# Mutating a minibinder against a mycobacterial YbaB/EbfC family DNA-binding protein

Target sequence: MTEAGTNRVGNRFDTAMSDDEYTAAFLKQTEMVQAAVAAFHADCERRSEELGPFGDDVQATLNRDGHLEDLYIDPTALTRYTHLELEDVITDALRGGAERLGAVLVETWHDHYEAENSPIRELLEE

Starting binder, 87 residues: MKELIELLKEFLEEMEDSIPEDSFEKLIEKLREIEELYEETGDSREVRREIRKLIKAIFKVAIIHLIPEQIIRRFIKRLKDALEEAR

Here is the predicted structure of the unmutated complex.
């Protein structure tokens, strides 16, 4: 073995690894990737659910994937707005909701993959 | 070894629509180079080394482009089985 690996305890050549040791180290790295991805997606789900509806007279509820799950329109808005104004308020609620969700998901991505203590940060930097 | 190479090809094709065309083309070109090397050397240390590099590159692309967790999990399970069988 000419390449250094992550497991060197008990190595008779100090730094050499066999093909089997290299394969085992790679399988362990693969398990770390799986755990990090699962943690990221679980956190995305949690944070997106915590956001709740966005807006005032028109309230949009988006899921983690950005799909609209619910749209509430205050009944008094139907008499206070013209049709064109209501269209603008709905558009603003949808856009604002999507922007808020996007910001949370970007922050979650950073926390899980770019943070200094992330177990897979080294893999992603290469 | 052939099974592992076919697995990598299947996964790349599954990701194709979810990643940039340039990223897909770089990964599939690397796979083709590995296939040529395998034809020349068989199951050599060189082929095994290049496969591990490709798998790392595949994980990086999959994470960066937010490939769904269930797809990554299925790939990892099949990869573990193929690597243990190739030993």
């Amino acid at each position: 073995m000419t390449e250094a690996g992550t497991n060197r305890v008990g190595n008779r050549f100090d730094t050499a690894m066999s093909d089997d040791e290299y394969t085992a180290a790679f399988l362990k790295q693969t398990e770390m990737v799986q755990a990090a991805v699962a943690a990221f997606h679980a956190d995305c789900e949690r944070r997106s659910e915590e956001l709740g509806p966005f807006g005032d007279d028109v309230q949009a509820t988006l899921n983690r994937d950005g799909h609209l799950e619910d749209l509430y329109i205050d009944p008094t808005a139907l008499t206070r707005y013209t049709h064109l104004e209501l269209e603008d308020v709905i558009t603003d609620a949808l856009r604002g909701g999507a922007e808020r969700l996007g910001a949370v998901l970007v922050e979650t991505w950073h926390d899980h993959y770019e943070a200094e203590n992330s177990p897979i940060r080294e893999l992603l930097e290469e | 070894m052939k099974e592992l190479i076919e697995l990598l090809k299947e996964f790349l094709e599954e990701m194709e629509d979810s990643i940039p065309e340039d990223s897909f083309e770089k990964l599939i070109e690397k796979l083709r180079e590995i296939e040529e090397l395998y034809e020349e050397t068989g199951d050599s240390r060189e082929v095994r080394r290049e496969i591990r590099k490709l798998i790392k590159a595949i994980f990086k692309v999959a994470i960066i482009h937010l490939i769904p967790e269930q797809i990554i999990r299925r790939f990892i399970k099949r990869l573990k089985d193929a690597l243990e069988e190739a030993r």

The site on this YbaB/EbfC protein was largely helical. Binder helices 3 and 4 lay along target residues from Tyr22 to His41, including the hydrophobic Phe26, Leu27, Val33 and Val37. Helix 3 also reached target Tyr113, Leu123, Leu124 and Glu126. All structures and binding outcomes here were computed, not measured. Each variant was built on the running best and compared with it.

## p.Lys53Pro and p.Lys56Met

The p.Lys53Pro, p.Lys56Met variant was predicted to far outperform the starting binder. In helix 3, Lys56 had rested against target Leu123, whereas Met56 lay against Phe26 and Gln29. Position 53 had no lasting contact before or after. Binder Arg48 gained a hydrogen bond to target Thr23, and Arg49 bonded to Asp19 and the Met17 backbone, while Ile76 left Thr30. Uncharged methionine plausibly suited the aromatic surface, although the mutations were not separated. Both were carried forward.

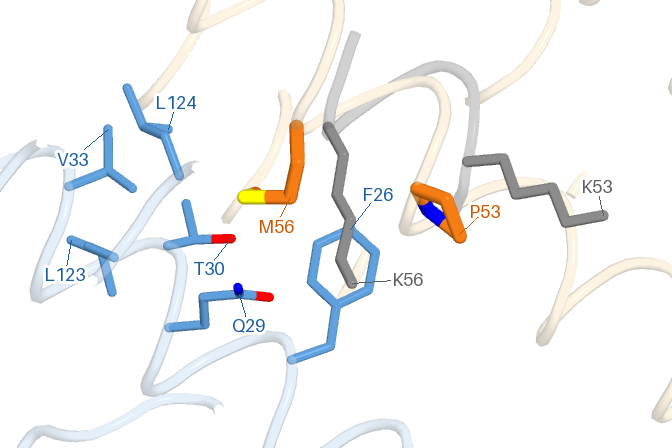
Binder p.Lys56Met and p.Lys53Pro near target Phe26, Gln29 and Leu123, with old side chains gray, new ones orange and target residues blue. Here and below, any dashes link polar atoms that lie close in one sampled model; the text goes by what most predictions agree on, which may be fewer bonds.

## p.Arg87Gly

Bottom line on p.Arg87Gly: predicted binding was unaffected. The binder's terminal arginine had touched target Thr23. Glycine lost that contact, and binder Arg48 lost its hydrogen bond to the same threonine, suggesting that both were dispensable. Arg87 stayed.

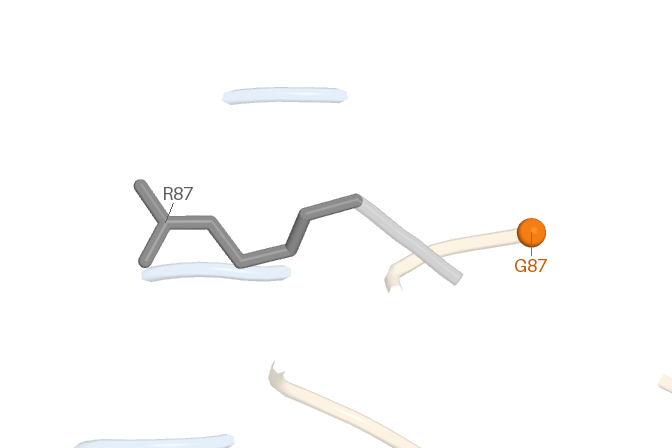
Binder p.Arg87Gly, with the old binder laid onto the new pose and no target residue close enough to draw.

## p.Ala57Arg and p.Ile76His

Together, p.Ala57Arg and p.Ile76His favored binding in the model. In helix 4, Ile76 had met only target Gln34, while His76 spanned Thr30, Glu31 and Gln34, a polar patch that may suit an imidazole ring. Neither residue at 57 engaged the target steadily.

Binder Arg48 and Arg49 lost their polar bonds, but Arg52 gained a hydrogen bond to target Thr23, Met56 reached Leu123 and Phe59 met Thr30. Neither mutation could be credited alone, and the pair entered the running best.

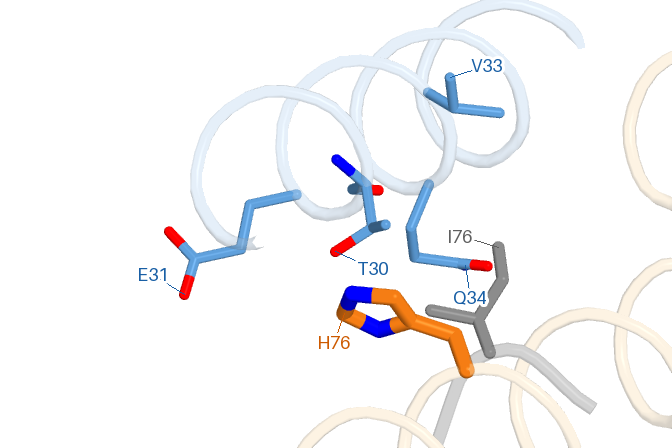
Binder p.Ile76His beside target Thr30, Glu31, Val33 and Gln34.

## p.Glu69Tyr

Modeling suggested that, upon p.Glu69Tyr, the binder lost much of its affinity. Glu69 in helix 4 had lain against target His41, and the variant could not be placed reliably on the target. Bulk or the lost negative charge might have been responsible. Glu69 was kept.

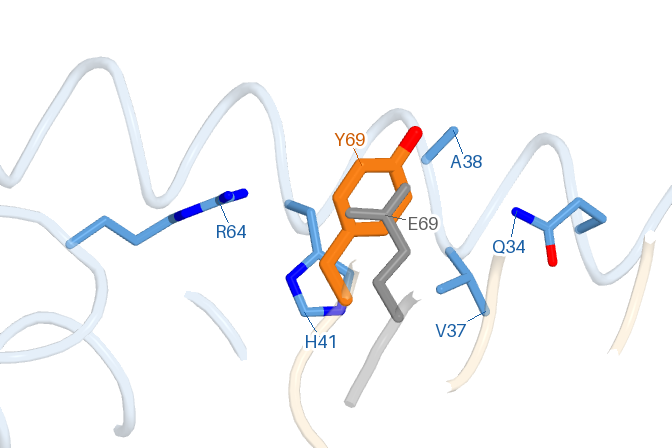
Binder p.Glu69Tyr near target Val37, Ala38 and His41.

## p.Ile55Trp and p.Ile63Trp

Compared with the running best, p.Ile55Trp with p.Ile63Trp produced far looser predicted binding. In helix 3, Ile55 had contacted target Phe26, and Ile63 had nestled among Val37, Tyr113 and Leu124. No dependable complex emerged. Tryptophan preserved hydrophobicity but may have been too large at either position. Both isoleucines remained.

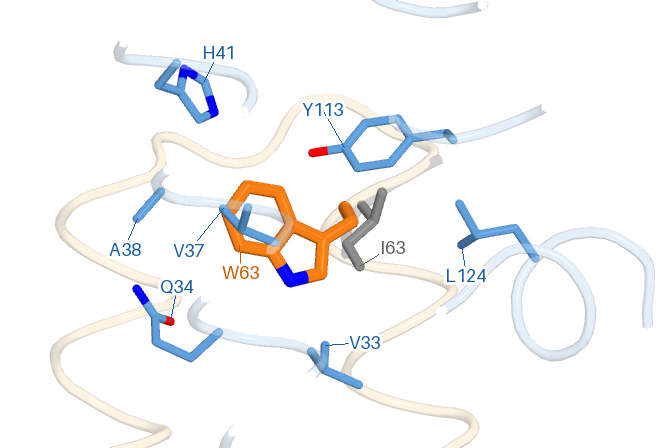
Binder p.Ile63Trp, laid onto the earlier design's pose, among target Val37, Tyr113 and Leu124.

## p.Arg73Glu

The p.Arg73Glu variant's computed binding paralleled the running best. Both side chains leaned on target Gln34 from helix 4, so this contact with a neutral amide seemed indifferent to charge. The mutation was not adopted.

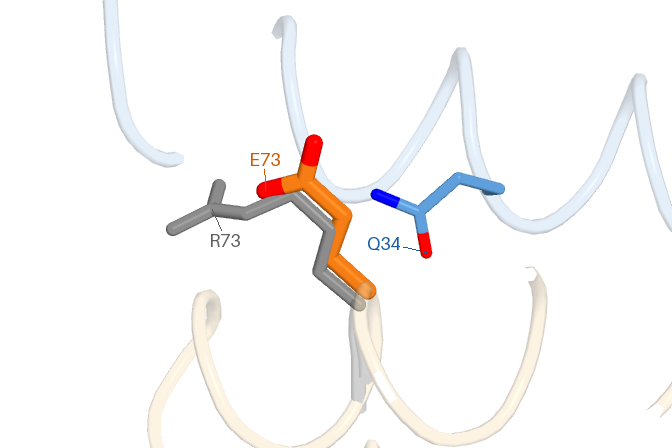
Binder p.Arg73Glu beside target Gln34.

## p.Glu69Gln and p.Lys80Arg

Bottom line on p.Glu69Gln with p.Lys80Arg: much poorer predicted binding. Glu69 had contacted target His41, and Lys80, further along helix 4, had formed a salt bridge with Glu31. The variant's placement was uncertain. Glutamine, like tyrosine earlier, removed the charge at 69, hinting that the carboxylate mattered, although Arg80 could have contributed. Neither was kept.

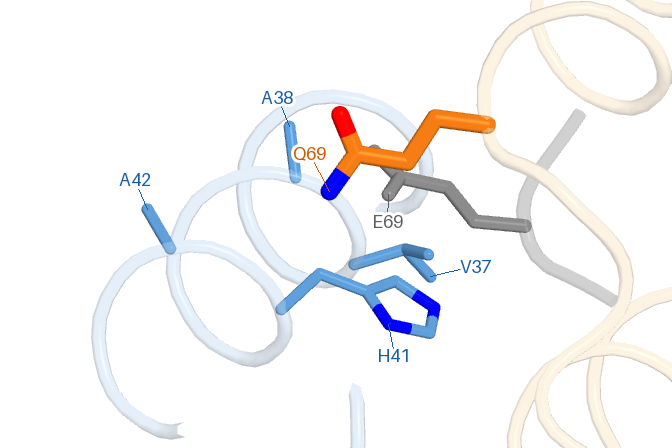
Binder p.Glu69Gln near target Val37, Ala38, His41 and Ala42.

## p.Arg48Lys

In helix 3, p.Arg48Lys had a neutral influence on predicted binding. Arg48 had no persistent contact at this stage, while Lys48 formed a salt bridge with target Asp19. Charge pairs at an interface's edge often add little because water competes for them, which may have applied here. Arg48 stayed.

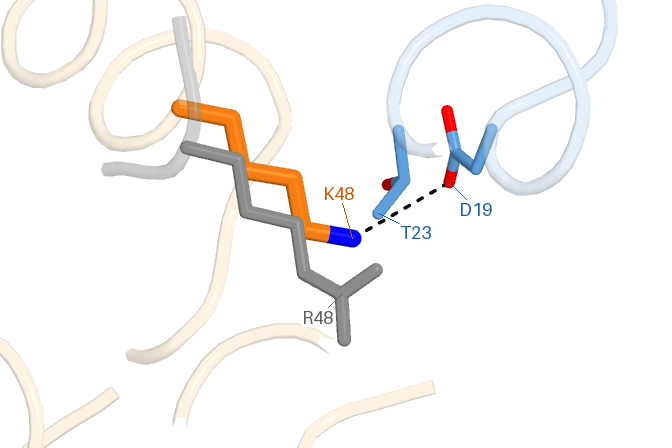
Binder p.Arg48Lys near target Asp19 and Thr23.

## p.Arg52Glu and p.Phe59Met

Modeling suggested that, upon p.Arg52Glu and p.Phe59Met, the binder lost affinity. Arg52 had covered target Tyr22 and Phe26 and hydrogen-bonded to Thr23, but Glu52 kept only Phe26. Phe59 had touched Thr30 and Val33, but Met59 kept only Val33. Thinner packing at either helix 3 position could explain the loss, and both mutations were dropped.

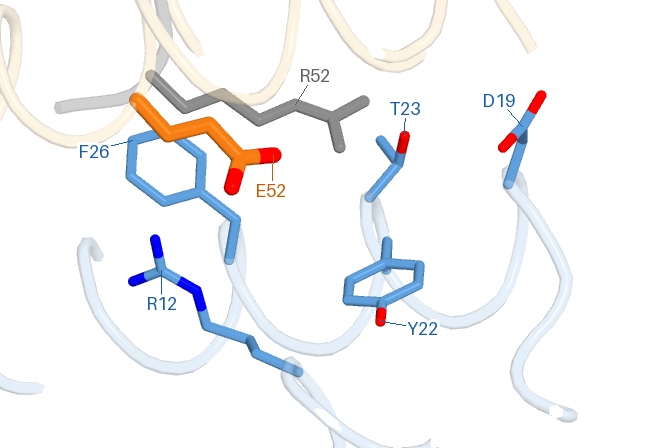
Binder p.Arg52Glu near target Asp19, Tyr22, Thr23 and Phe26.

## p.Arg45Tyr and p.Lys60Asn

Combining p.Arg45Tyr and p.Lys60Asn produced far looser modeled binding. In helix 3, Arg45 had paired with target Asp19, while Lys60 had stretched along Leu123, Leu124 and Glu126, hydrogen-bonding to the last one's backbone. The variant found no convincing docking position. Both mutations removed positive charge facing acidic residues, and asparagine probably lacked lysine's reach. Neither was retained.

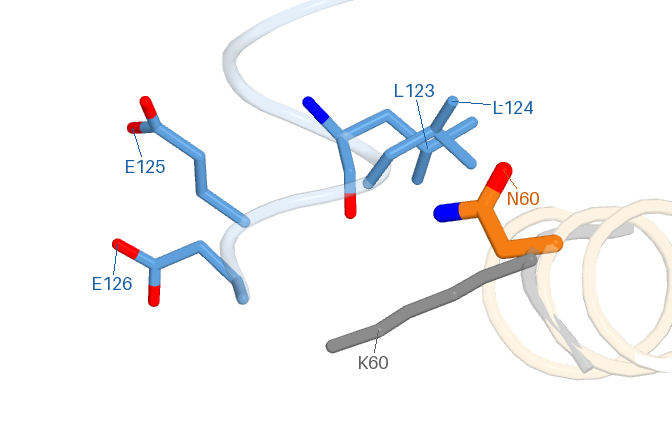
Binder p.Lys60Asn, laid onto the earlier design's pose, beside target Leu123, Leu124, Glu125 and Glu126.

## p.Ile64Glu and p.Leu83Val

The p.Ile64Glu, p.Leu83Val variant was expected to bind about as well as the running best. Position 64 in helix 3 only grazed target Trp109 and Leu124 with either residue. In helix 4, the shorter Val83 kept target Leu27 but lost Phe26, apparently at little cost. The running best was unchanged.

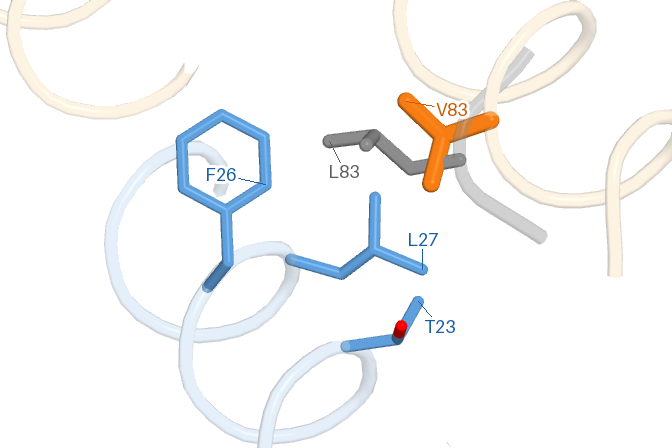
Binder p.Leu83Val near target Thr23, Phe26 and Leu27.

## p.Arg52Phe

Bottom line on p.Arg52Phe: improved predicted binding. Phe52 gave up arginine's hydrogen bond to target Thr23 but packed against Tyr22, Thr23 and Phe26. A ring likely complemented those two aromatics better than a flexible, charged chain. Binder Arg48 took over the hydrogen bond and Leu79 reached target Phe26, while Arg87 left Thr23. The mutation was carried forward.

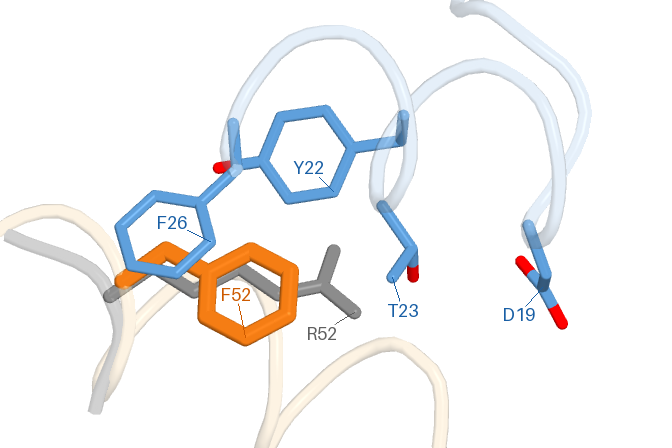
Binder p.Arg52Phe near target Asp19, Tyr22, Thr23 and Phe26.

## p.Leu31Val and p.Arg48Lys

Pairing p.Leu31Val with p.Arg48Lys had a neutral influence on computed binding. Position 31 in helix 2 made no regular target contact either way. Lys48 preserved the hydrogen bond to target Thr23, touched Tyr22 and formed a salt bridge with Asp19, which binder Arg45 relinquished. Binder Arg49 also bonded to the target's Met17 backbone, and Met56 reached Asn11 and Phe13. These extra contacts brought no evident benefit, and neither mutation was kept.

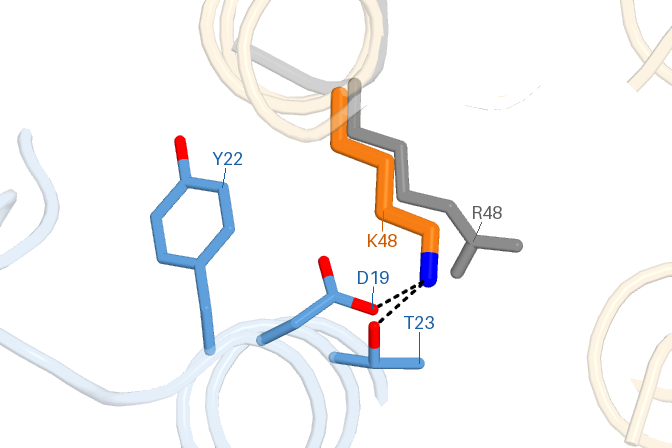
Binder p.Arg48Lys near target Asp19, Tyr22 and Thr23.

## p.Pro20Ser and p.Ile72Leu

Modeling suggested that, upon p.Pro20Ser and p.Ile72Leu, the binder retained its affinity. Loop position 20 had no stable target contact in either form. In helix 4, Ile72 had brushed target Gln34 and Val37, and Leu72 settled onto Val37, perhaps too modest a change to matter. Both were set aside.

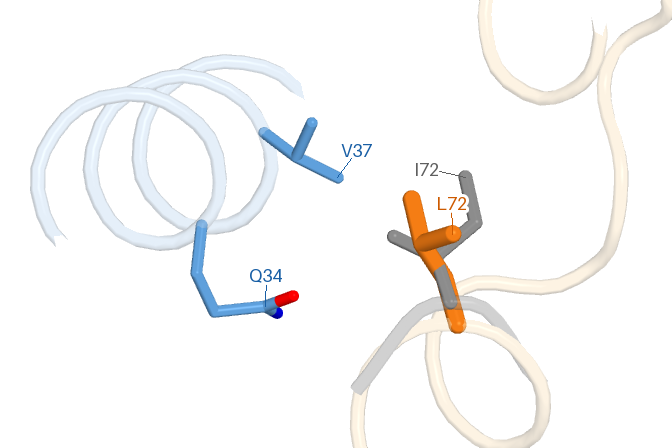
Binder p.Ile72Leu beside target Gln34 and Val37.

## p.Phe52Asn and p.Met56His

Against the running best, p.Phe52Asn with p.Met56His produced far looser predicted binding. Phe52 had covered target Tyr22, Thr23 and Phe26, while Met56 had bridged Phe26, Gln29 and Leu123. The variant yielded no trustworthy arrangement. Two more polar side chains probably served the surface around Phe26 poorly, though their separate effects were unknown. Phe52 and Met56 stayed.

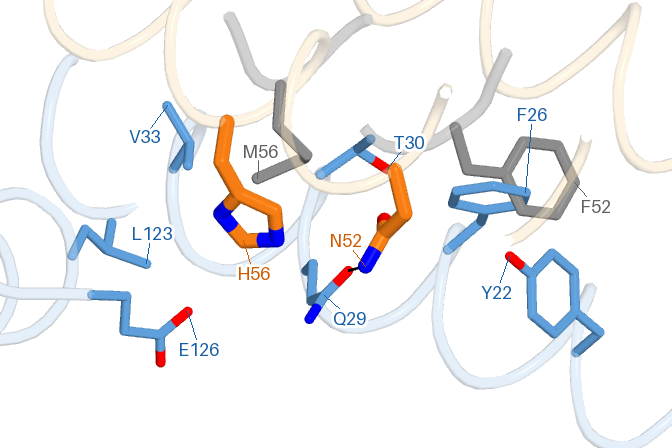
Binder p.Met56His and p.Phe52Asn near target Tyr22, Phe26, Gln29 and Leu123.

## p.Leu79Phe and p.Lys80Arg

The p.Leu79Phe, p.Lys80Arg variant was predicted to underperform the running best. In helix 4, Leu79 had contacted target Phe26 and Thr30, but Phe79 held neither. Arg80 lay against Leu27 and lacked lysine's salt bridge to Glu31. Either loss may have outweighed a contact gained between binder Glu69 and target Val37. Neither mutation was adopted.

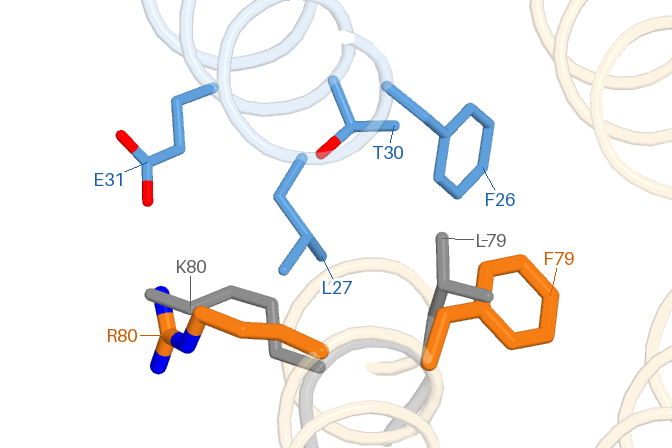
Binder p.Lys80Arg and p.Leu79Phe near target Phe26, Leu27, Thr30 and Glu31.

## The final design

The best design carried p.Arg52Phe, p.Lys53Pro, p.Lys56Met, p.Ala57Arg and p.Ile76His. It was predicted to bind far better than the starting binder, with a confidently modeled interface.

Final sequence: MKELIELLKEFLEEMEDSIPEDSFEKLIEKLREIEELYEETGDSREVRREIFPLIMRIFKVAIIHLIPEQIIRRFHKRLKDALEEAR

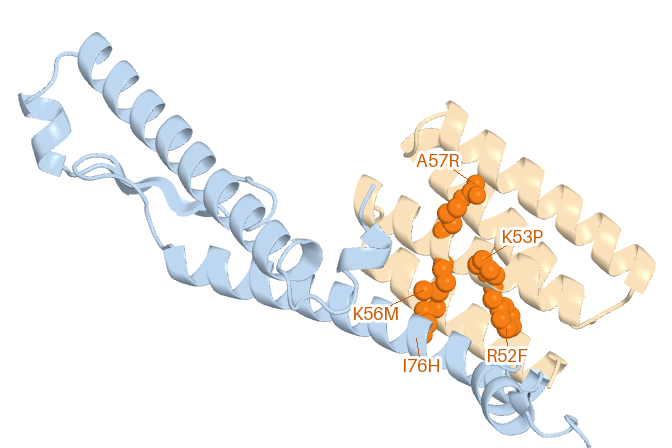
The whole final complex, with the target pale blue, the binder pale orange and side chains that differ from the start as orange spheres.

## What the predictions favored at this site

The predictions favored nonpolar cover around target Phe26: an aromatic ring at binder position 52, the only gain isolated by a single mutation, supported by Ile55, Met56 and Leu79. Binder Phe59 and Ile63 extended this packing toward target Val33, Val37 and Tyr113. Around it, the favored designs set polar side chains: His76 at target Thr30, Glu31 and Gln34, acidic Glu69 at His41, and basic Arg45, Lys60 and Lys80 at Asp19, Glu126 and Glu31, respectively.

Binder positions 48, 64, 72, 73, 83 and 87 tolerated the substitutions tried. The predictions argued against replacing Glu69 with an uncharged residue. Paired mutations also cautioned, with less certainty about each position, against larger rings at 55, 63 or 79, short polar residues at 52 or 56, methionine at 59, arginine at 80, and losing the positive charges at 45 and 60.